# Tuning a nanobody against a cytosolic protein from Bacillales

The target is a cytosolic protein from Bacillales, or possibly one domain of it: MERMSFLDVKDLLRTFGIFIYTGDAIADCELMEDELKELHQAGLIPDQDLYRFALLTIRKRISDIKQNRRFTR

The starting nanobody, numbered sequentially rather than by an antibody scheme: EVQLLESGGGEVQPGGSLRLSCAASGFTFSRNLMSWYRQAPGKQREWVSTILNSRIKTYAESVKGRFTISRDNAKNTLYLQMSSLRAEDTAVYYCAAIVVDDDGESVYIYWGQGTLVTVKP

Modelled complex:
């Protein structure tokens, strides 16, 4: 499987009717992690690889946002 | 009404190939998470493959490298290309769709009727 983009993770959550917009990009990502975990625990994402790749993508996004804030005010 | 209709099953020799199709209607196909499952006689239904889009496709370990999932959103059709078939692949194959209802609050899994694949011993 190719690496998931952040948009792919948002698309995955949208297939479950989950749309997250709080106005804070890091808070949105943290909520996305929480929703993804609950879906996996409920058996709605049975594939461990899909779950792991989606989770890693969210965490990379958080890291990128923190680095950008350091360099752009 | 949500409907999923599988076709393409049949008998094949070991090492053979089959292509399964799942025609979908009653929901917006292009953005749904779609999956294939299978159920062998006397066993629980098991997950086979899932597709989100043309780049994000996942497979059970037992079928990796032999099965390819795909979708044609213009035809509202999900596919499973099976190759290098083995006796252990004998099962009824089901497609499944995650569908969010019109109010956006309830999530349902819909199942097709299944199509039988028999790999001769």
């Amino acid at each position: 499987m190719e690496r998931m983009s952040f948009l792919d993770v948002k698309d995955l959550l949208r297939t479950f009717g989950i749309f997250i917009y709080t106005g804070d990009a890091i808070a949105d990502c943290e909520l996305m992690e929480d929703e993804l975990k609950e879906l996996h625990q409920a058996g709605l994402i049975p594939d461990q690889d899909l779950y792991r790749f989606a989770l890693l993508t969210i965490r990379k996004r958080i890291s990128d946002i923190k680095q950008n804030r350091r360099f752009t005010r | 009404e949500v409907q999923l209709l599988e076709s393409g099953g049949g008998e094949v020799q070991p090492g053979g190939s089959l292509r399964l199709s799942c025609a979908a209607s009653g929901f917006t196909f292009s953005r749904n998470l779609m999956s294939w499952y299978r159920q062998a006689p006397g066993k629980q239904r098991e997950w086979v493959s899932t597709i989100l889009n043309s780049r994000i496709k996942t497979y059970a370990e037992s079928v990796k490298g032999r099965f390819t999932i795909s979708r044609d959103n213009a035809k509202n059709t999900l596919y499973l290309q099976m190759s290098s078939l083995r006796a252990e692949d004998t099962a009824v194959y089901y497609c499944a769709a995650i569908v969010v209802d019109d109010d956006g609050e309830s999530v349902y899994i819909y199942w097709g009727q299944g199509t039988l694949v028999t790999v001769k011993p």

All structures and outcomes described here are a model's predictions, and none comes from an experiment.

## 1. I56M

What happens when I56M replaces a branched side chain in the binder's CDR2 with a longer, more flexible one? The mutation is computed to be strongly unfavorable. I56 rests against target M4 and D8, whereas the methionine variant cannot be placed on the target with confidence. Both residues are hydrophobic, so shape probably matters here. The starting design remains the current lead.

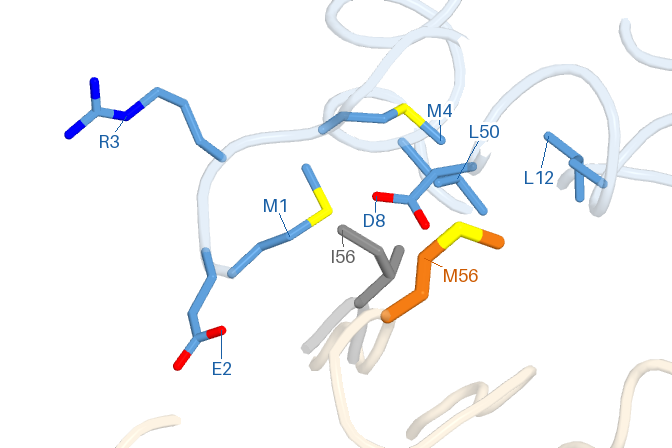
I56M is shown with the old side chain in gray, the new one in orange, and target residues including M4, D8 and L12 in blue. Only one of the repeated predictions is pictured each time, with dashes for its possible hydrogen bonds; the text counts only contacts that most of the models share.

## 2. S35Y

Is there room in CDR1 for the aromatic ring of S35Y? The predicted effect is positive, and this variant becomes the current lead. Serine makes no lasting contact, but tyrosine hydrogen-bonds to the backbone of target L44 and lies against target P46. It seems to span a gap that serine is too short to cross. Elsewhere, the backbone of binder R31 gains a hydrogen bond to target R14.

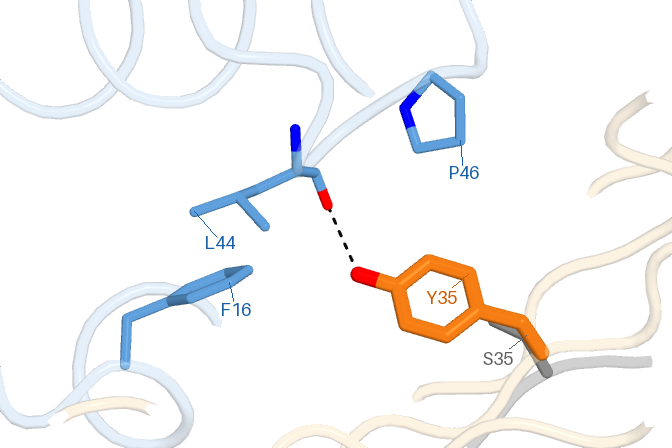
S35Y appears with target F16, L44 and P46.

## 3. Y35L+N53D

How does Y35L+N53D fare, with leucine in CDR1 and an acid in CDR2? It scores far below the current lead and is dropped. Leucine still touches target P46 but has no hydroxyl to bond with the target's L44 backbone. Binder N53 had a hydrogen bond to target D8, and aspartate instead sets two negative charges side by side. The binder also loses R31's bond to target R14 and L33's contact with target T15. Either mutation could account for the decline.

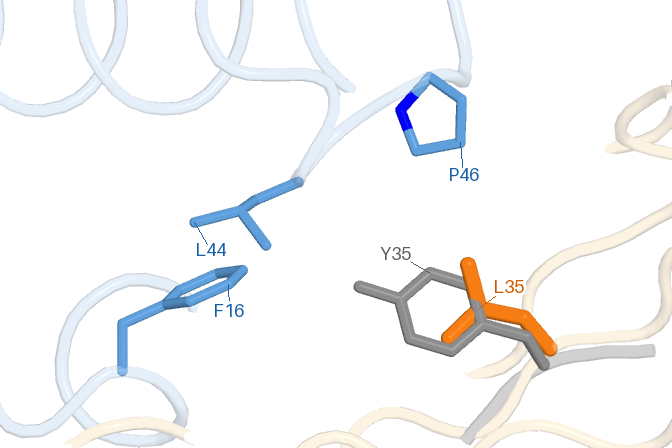
Y35L is drawn beside target F16, L44 and P46.

## 4. L52P+Y59H

Can CDR2 accept both a proline and a histidine in L52P+Y59H? The pair is predicted to be very damaging, so neither is kept. Binder position 52 shifts its contact from target L12 to L50, and position 59 loses a faint touch on target D47. Binder R55 leaves target E2, while binder R31 moves its backbone bond from target R14 to T15. Proline restricts the backbone and may distort the loop, though this step cannot separate the two mutations.

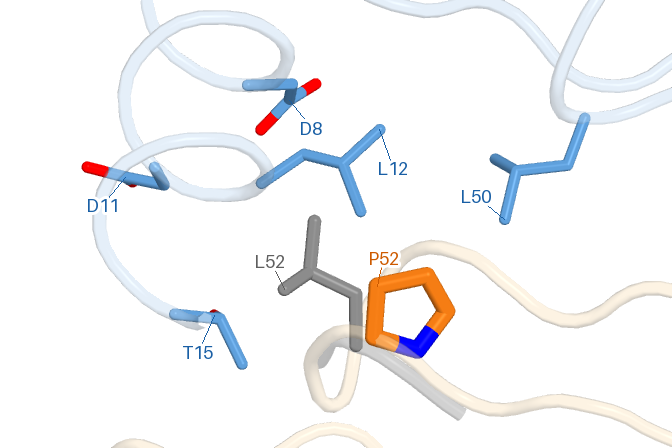
Target D8, D11, L12, T15 and L50 accompany L52P.

## 5. R31E

Does reversing a CDR1 charge with R31E make a difference? The variant scores about level with the current lead, which keeps R31. That arginine lies against target R14, forming a backbone hydrogen bond but also bringing like charges together. Glutamate gives up both and only grazes target T15. The lost contact and the relieved repulsion may roughly cancel.

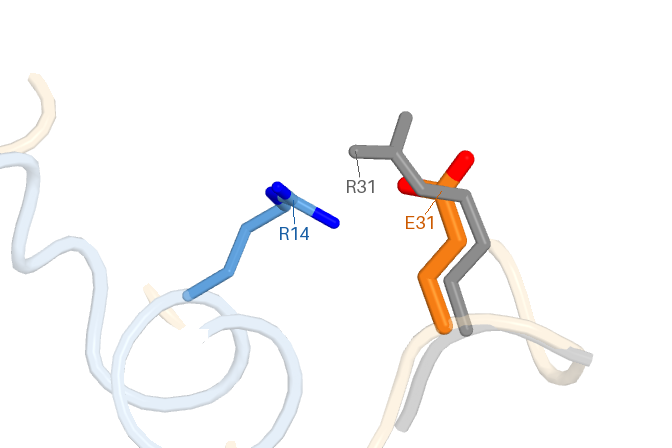
R31E is shown with target R14.

## 6. T58V

What if T58V swaps a hydroxyl for a methyl group in CDR2? The predicted effect is strongly negative, and threonine stays. Binder T58 touches target M1, D47 and L50 and hydrogen-bonds to D47. Valine retains only the packing against D47 and L50, and binder R31 also loses its bond to target R14. Since the two side chains are nearly the same size, the missing hydrogen bond to the target's acid is a likely cause.

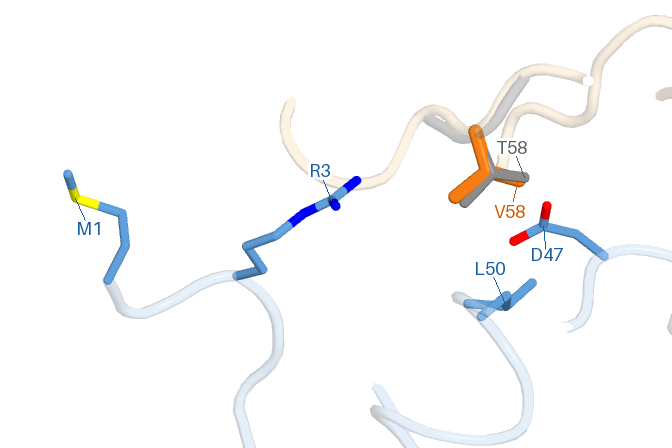
T58V appears among target M1, R3, D47 and L50.

## 7. Y59N

What comes of removing a CDR2 aromatic ring with Y59N? The mutation is predicted to be harmless but brings no gain, so the current lead stands. Tyrosine only brushes target D47, and asparagine makes no consistent contact. Binder N53 loses its hydrogen bond to target D8 at no apparent cost. This tolerance hints that proline was the larger problem in step 4, although histidine at 59 is untested alone.

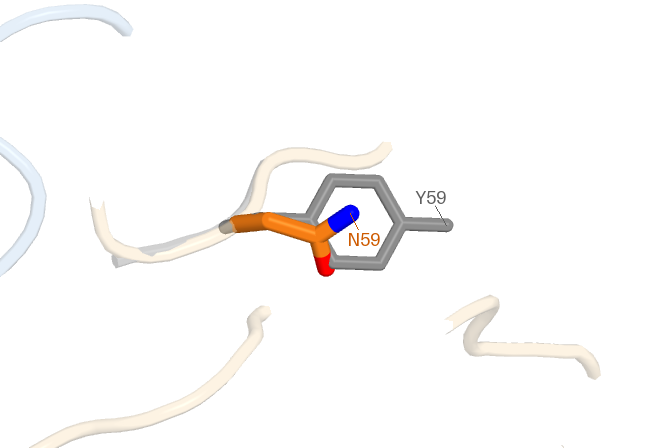
Y59N is shown with no target residue near enough to draw.

## 8. T58N

How does an amide compare with a hydroxyl when T58N alters CDR2? It is computed to be favorable and joins Y35 in the current lead. Asparagine gives up contact with target L50, keeps target M1 and the hydrogen bond to D47, and adds a bond to target D49. Its amide can donate to both acids, which plausibly explains why it succeeds where valine fails.

Nearby, binder T50 now touches and hydrogen-bonds to target D47, and framework Y37 meets target P46. The gain comes despite binder R31 losing its bond to target R14 and binder R55 its packing against target E2.

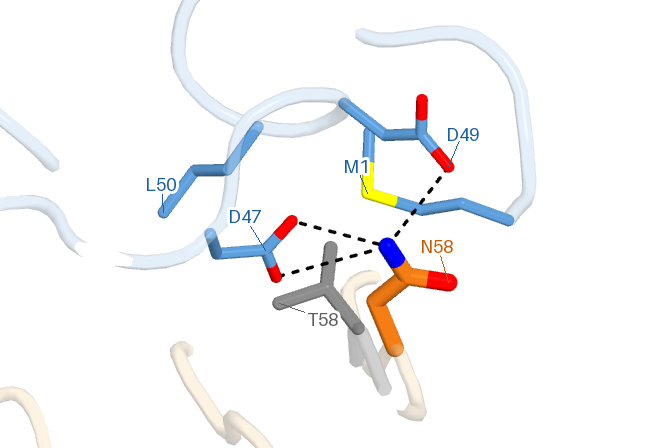
T58N is drawn with target M1, D47, D49 and L50.

## 9. N53H+I56R

Will CDR2 take the two larger, polar side chains of N53H+I56R? The combination is predicted to be highly damaging and is discarded. In the current lead, N53 lightly touches target D8 while I56 sits against target M4 and D8. With both mutations, no reliable arrangement of the complex emerges. Arginine near an acid might look attractive, but its length may fit poorly, as methionine's seems to. The histidine could also contribute.

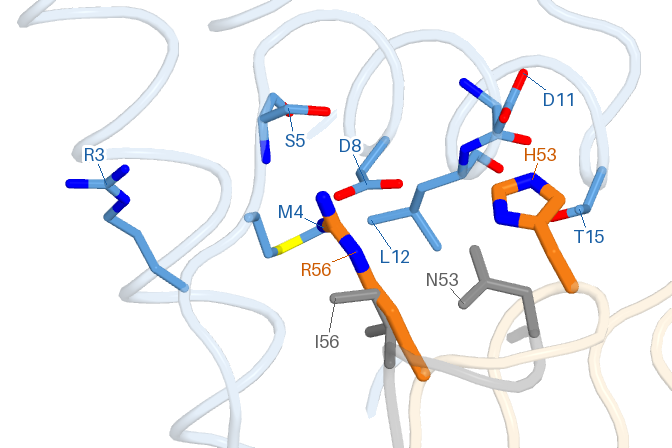
N53H+I56R is laid onto the earlier design's pose, with target residues including M4, D8 and L12.

## 10. K57I

What does K57I do by trading a CDR2 charge for a branched hydrocarbon? It scores far below the current lead, so lysine is retained. Both residues merely skim target M1, and binder L52 even gains contact with target T15. The contacts do not explain this result.

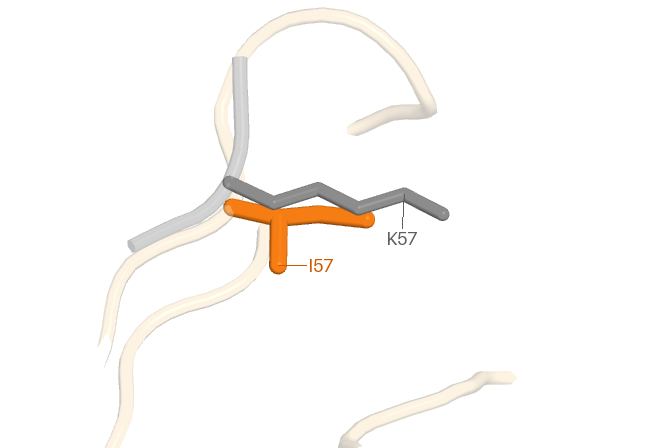
K57I appears with no target residue close enough to include.

## 11. R31H+N32S

What follows when R31H+N32S shortens two neighboring CDR1 side chains? The pair is predicted to be advantageous, and the current lead now carries both alongside Y35 and N58. Each position only grazes target T15, before and after. The new contact lies in CDR3, where binder I109 settles against target L44. A small shift in how the binder sits might be responsible, but neither mutation can be credited alone.

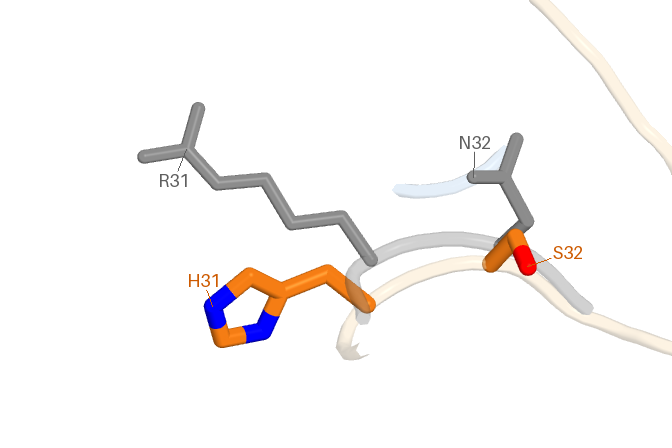
R31H+N32S is shown with no target residue within drawing distance.

## 12. N58I

Can a hydrophobic residue stand in for the CDR2 amide through N58I? The change is computed to be very unfavorable, and N58 is kept. Isoleucine still lies against target M1 and D47, but its side chain cannot hydrogen-bond to D47 or D49. Binder Y37, T50 and I109 also lose packing. Together with T58V, this suggests that the acidic patch calls for a hydrogen-bond donor at binder position 58.

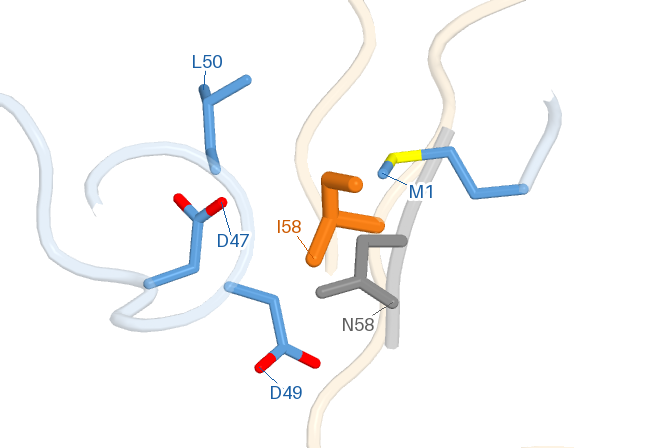
Target M1, D47, D49 and L50 are drawn around N58I.

## 13. T50V

How does the design respond to T50V, a nonpolar swap of similar size in CDR2? The predicted effect is negative, though milder than for the same swap at 58, and the current lead is unchanged. Valine touches target D47 and L50 but lacks threonine's hydrogen bond to D47. Binder Y37 and I109 lose their packing, and binder R55 loses a salt bridge to target E2. The added hydrophobic contact apparently cannot repay these losses.

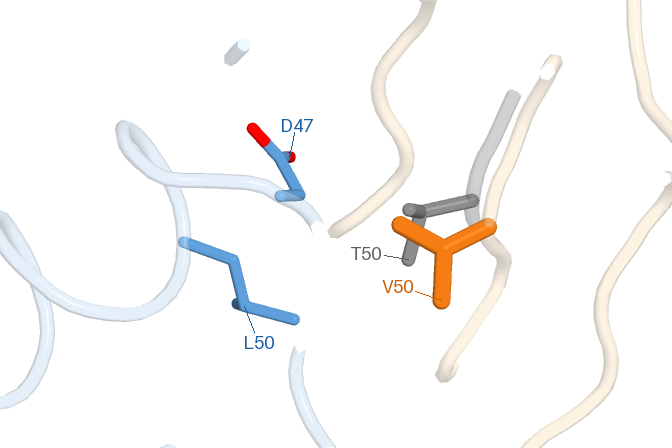
T50V is shown beside target D47 and L50.

## 14. I56N+V100L

What about I56N+V100L, which puts an amide in CDR2 and a larger hydrophobic residue in CDR3? This variant is predicted to be very harmful and is set aside. Binder I56 lies across target E2, M4 and D8, and asparagine replaces that packing with a hydrogen bond to D8. Leucine at 100 keeps contact with target F16 and adds G17. The binder also loses the R55 salt bridge to target E2 and the I109 contact with target L44. Losing isoleucine is a plausible cause, given steps 1 and 9, but V100L is not cleared.

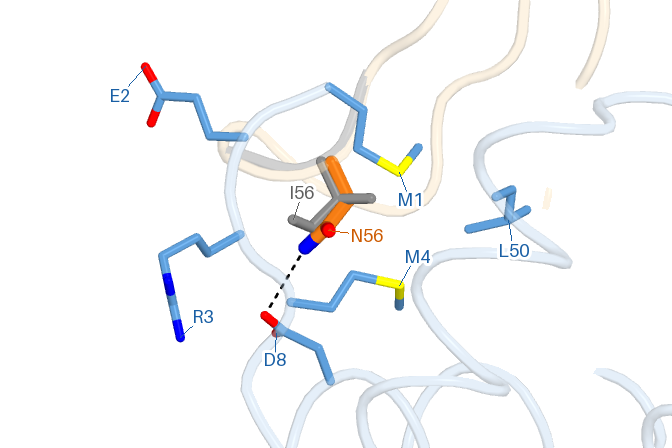
I56N appears with target residues including E2, M4 and D8.

## 15. L33W

Does the large ring system of L33W suit CDR1? It scores far below the current lead, which keeps leucine. Binder L33 nestles against L12, T15 and F16 on a target helix, while the tryptophan variant has no dependable predicted placement. The space is probably too tight for so much bulk.

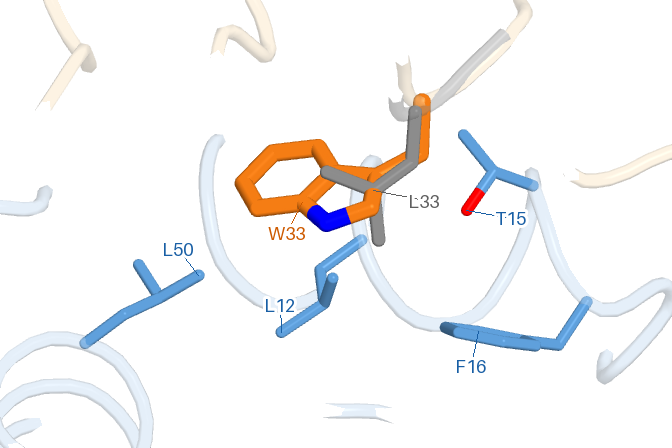
L33W is drawn with target L12, T15, F16 and L50.

## 16. I109Y

How does an aromatic residue do in CDR3 with I109Y? The mutation is computed to be unfavorable, so isoleucine stays. Both side chains rest against target L44, and tyrosine gains no hydrogen bond to the target. The contacts leave the decline unexplained.

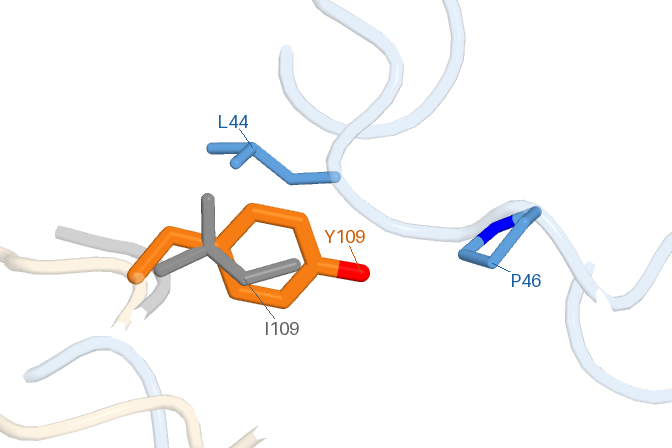
I109Y is shown near target L44 and P46.

## What the predictions favor

The best design carries R31H+N32S+S35Y+T58N, scores far above the start and has a confidently predicted interface.

Its sequence is: EVQLLESGGGEVQPGGSLRLSCAASGFTFSHSLMYWYRQAPGKQREWVSTILNSRIKNYAESVKGRFTISRDNAKNTLYLQMSSLRAEDTAVYYCAAIVVDDDGESVYIYWGQGTLVTVKP

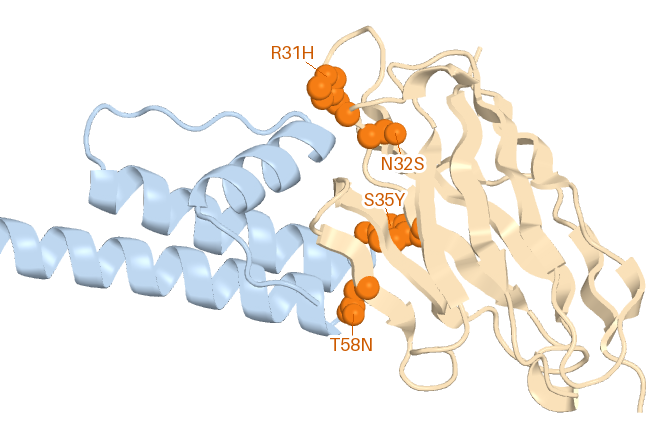
The whole final complex shows the target in pale blue and the binder in pale orange, with side chains that differ from the start as orange spheres.

On the target's L12, T15 and F16 surface, the predictions favor medium-sized aliphatic side chains. Binder L33 and L52 supply these, along with I98, V100 and V107 around F16. Target L44 and P46 take a tyrosine at binder position 35, which offers both packing and a bond to the backbone. Binder Y37, W47 and I109 add contact there, although Y37 and W47, like I98 and V107, are never varied.

At target D47 and D49, the predictions favor small hydrogen-bond donors, namely threonine at binder position 50 and asparagine at 58. Near the target's N terminus, binder I56 covers E2, M4 and D8, binder R55 forms salt bridges with E2 and D8, and binder N53 bonds to D8.

Binder positions 31 and 59 show some freedom, but light contact does not guarantee it, as K57I shows. The predictions argue against replacing the binder's I56, putting hydrophobic residues at 50 or 58, and adding aromatic bulk at 33 or 109. Less certainly, since each comes paired with another mutation, they also disfavor proline at 52 and an acid at 53.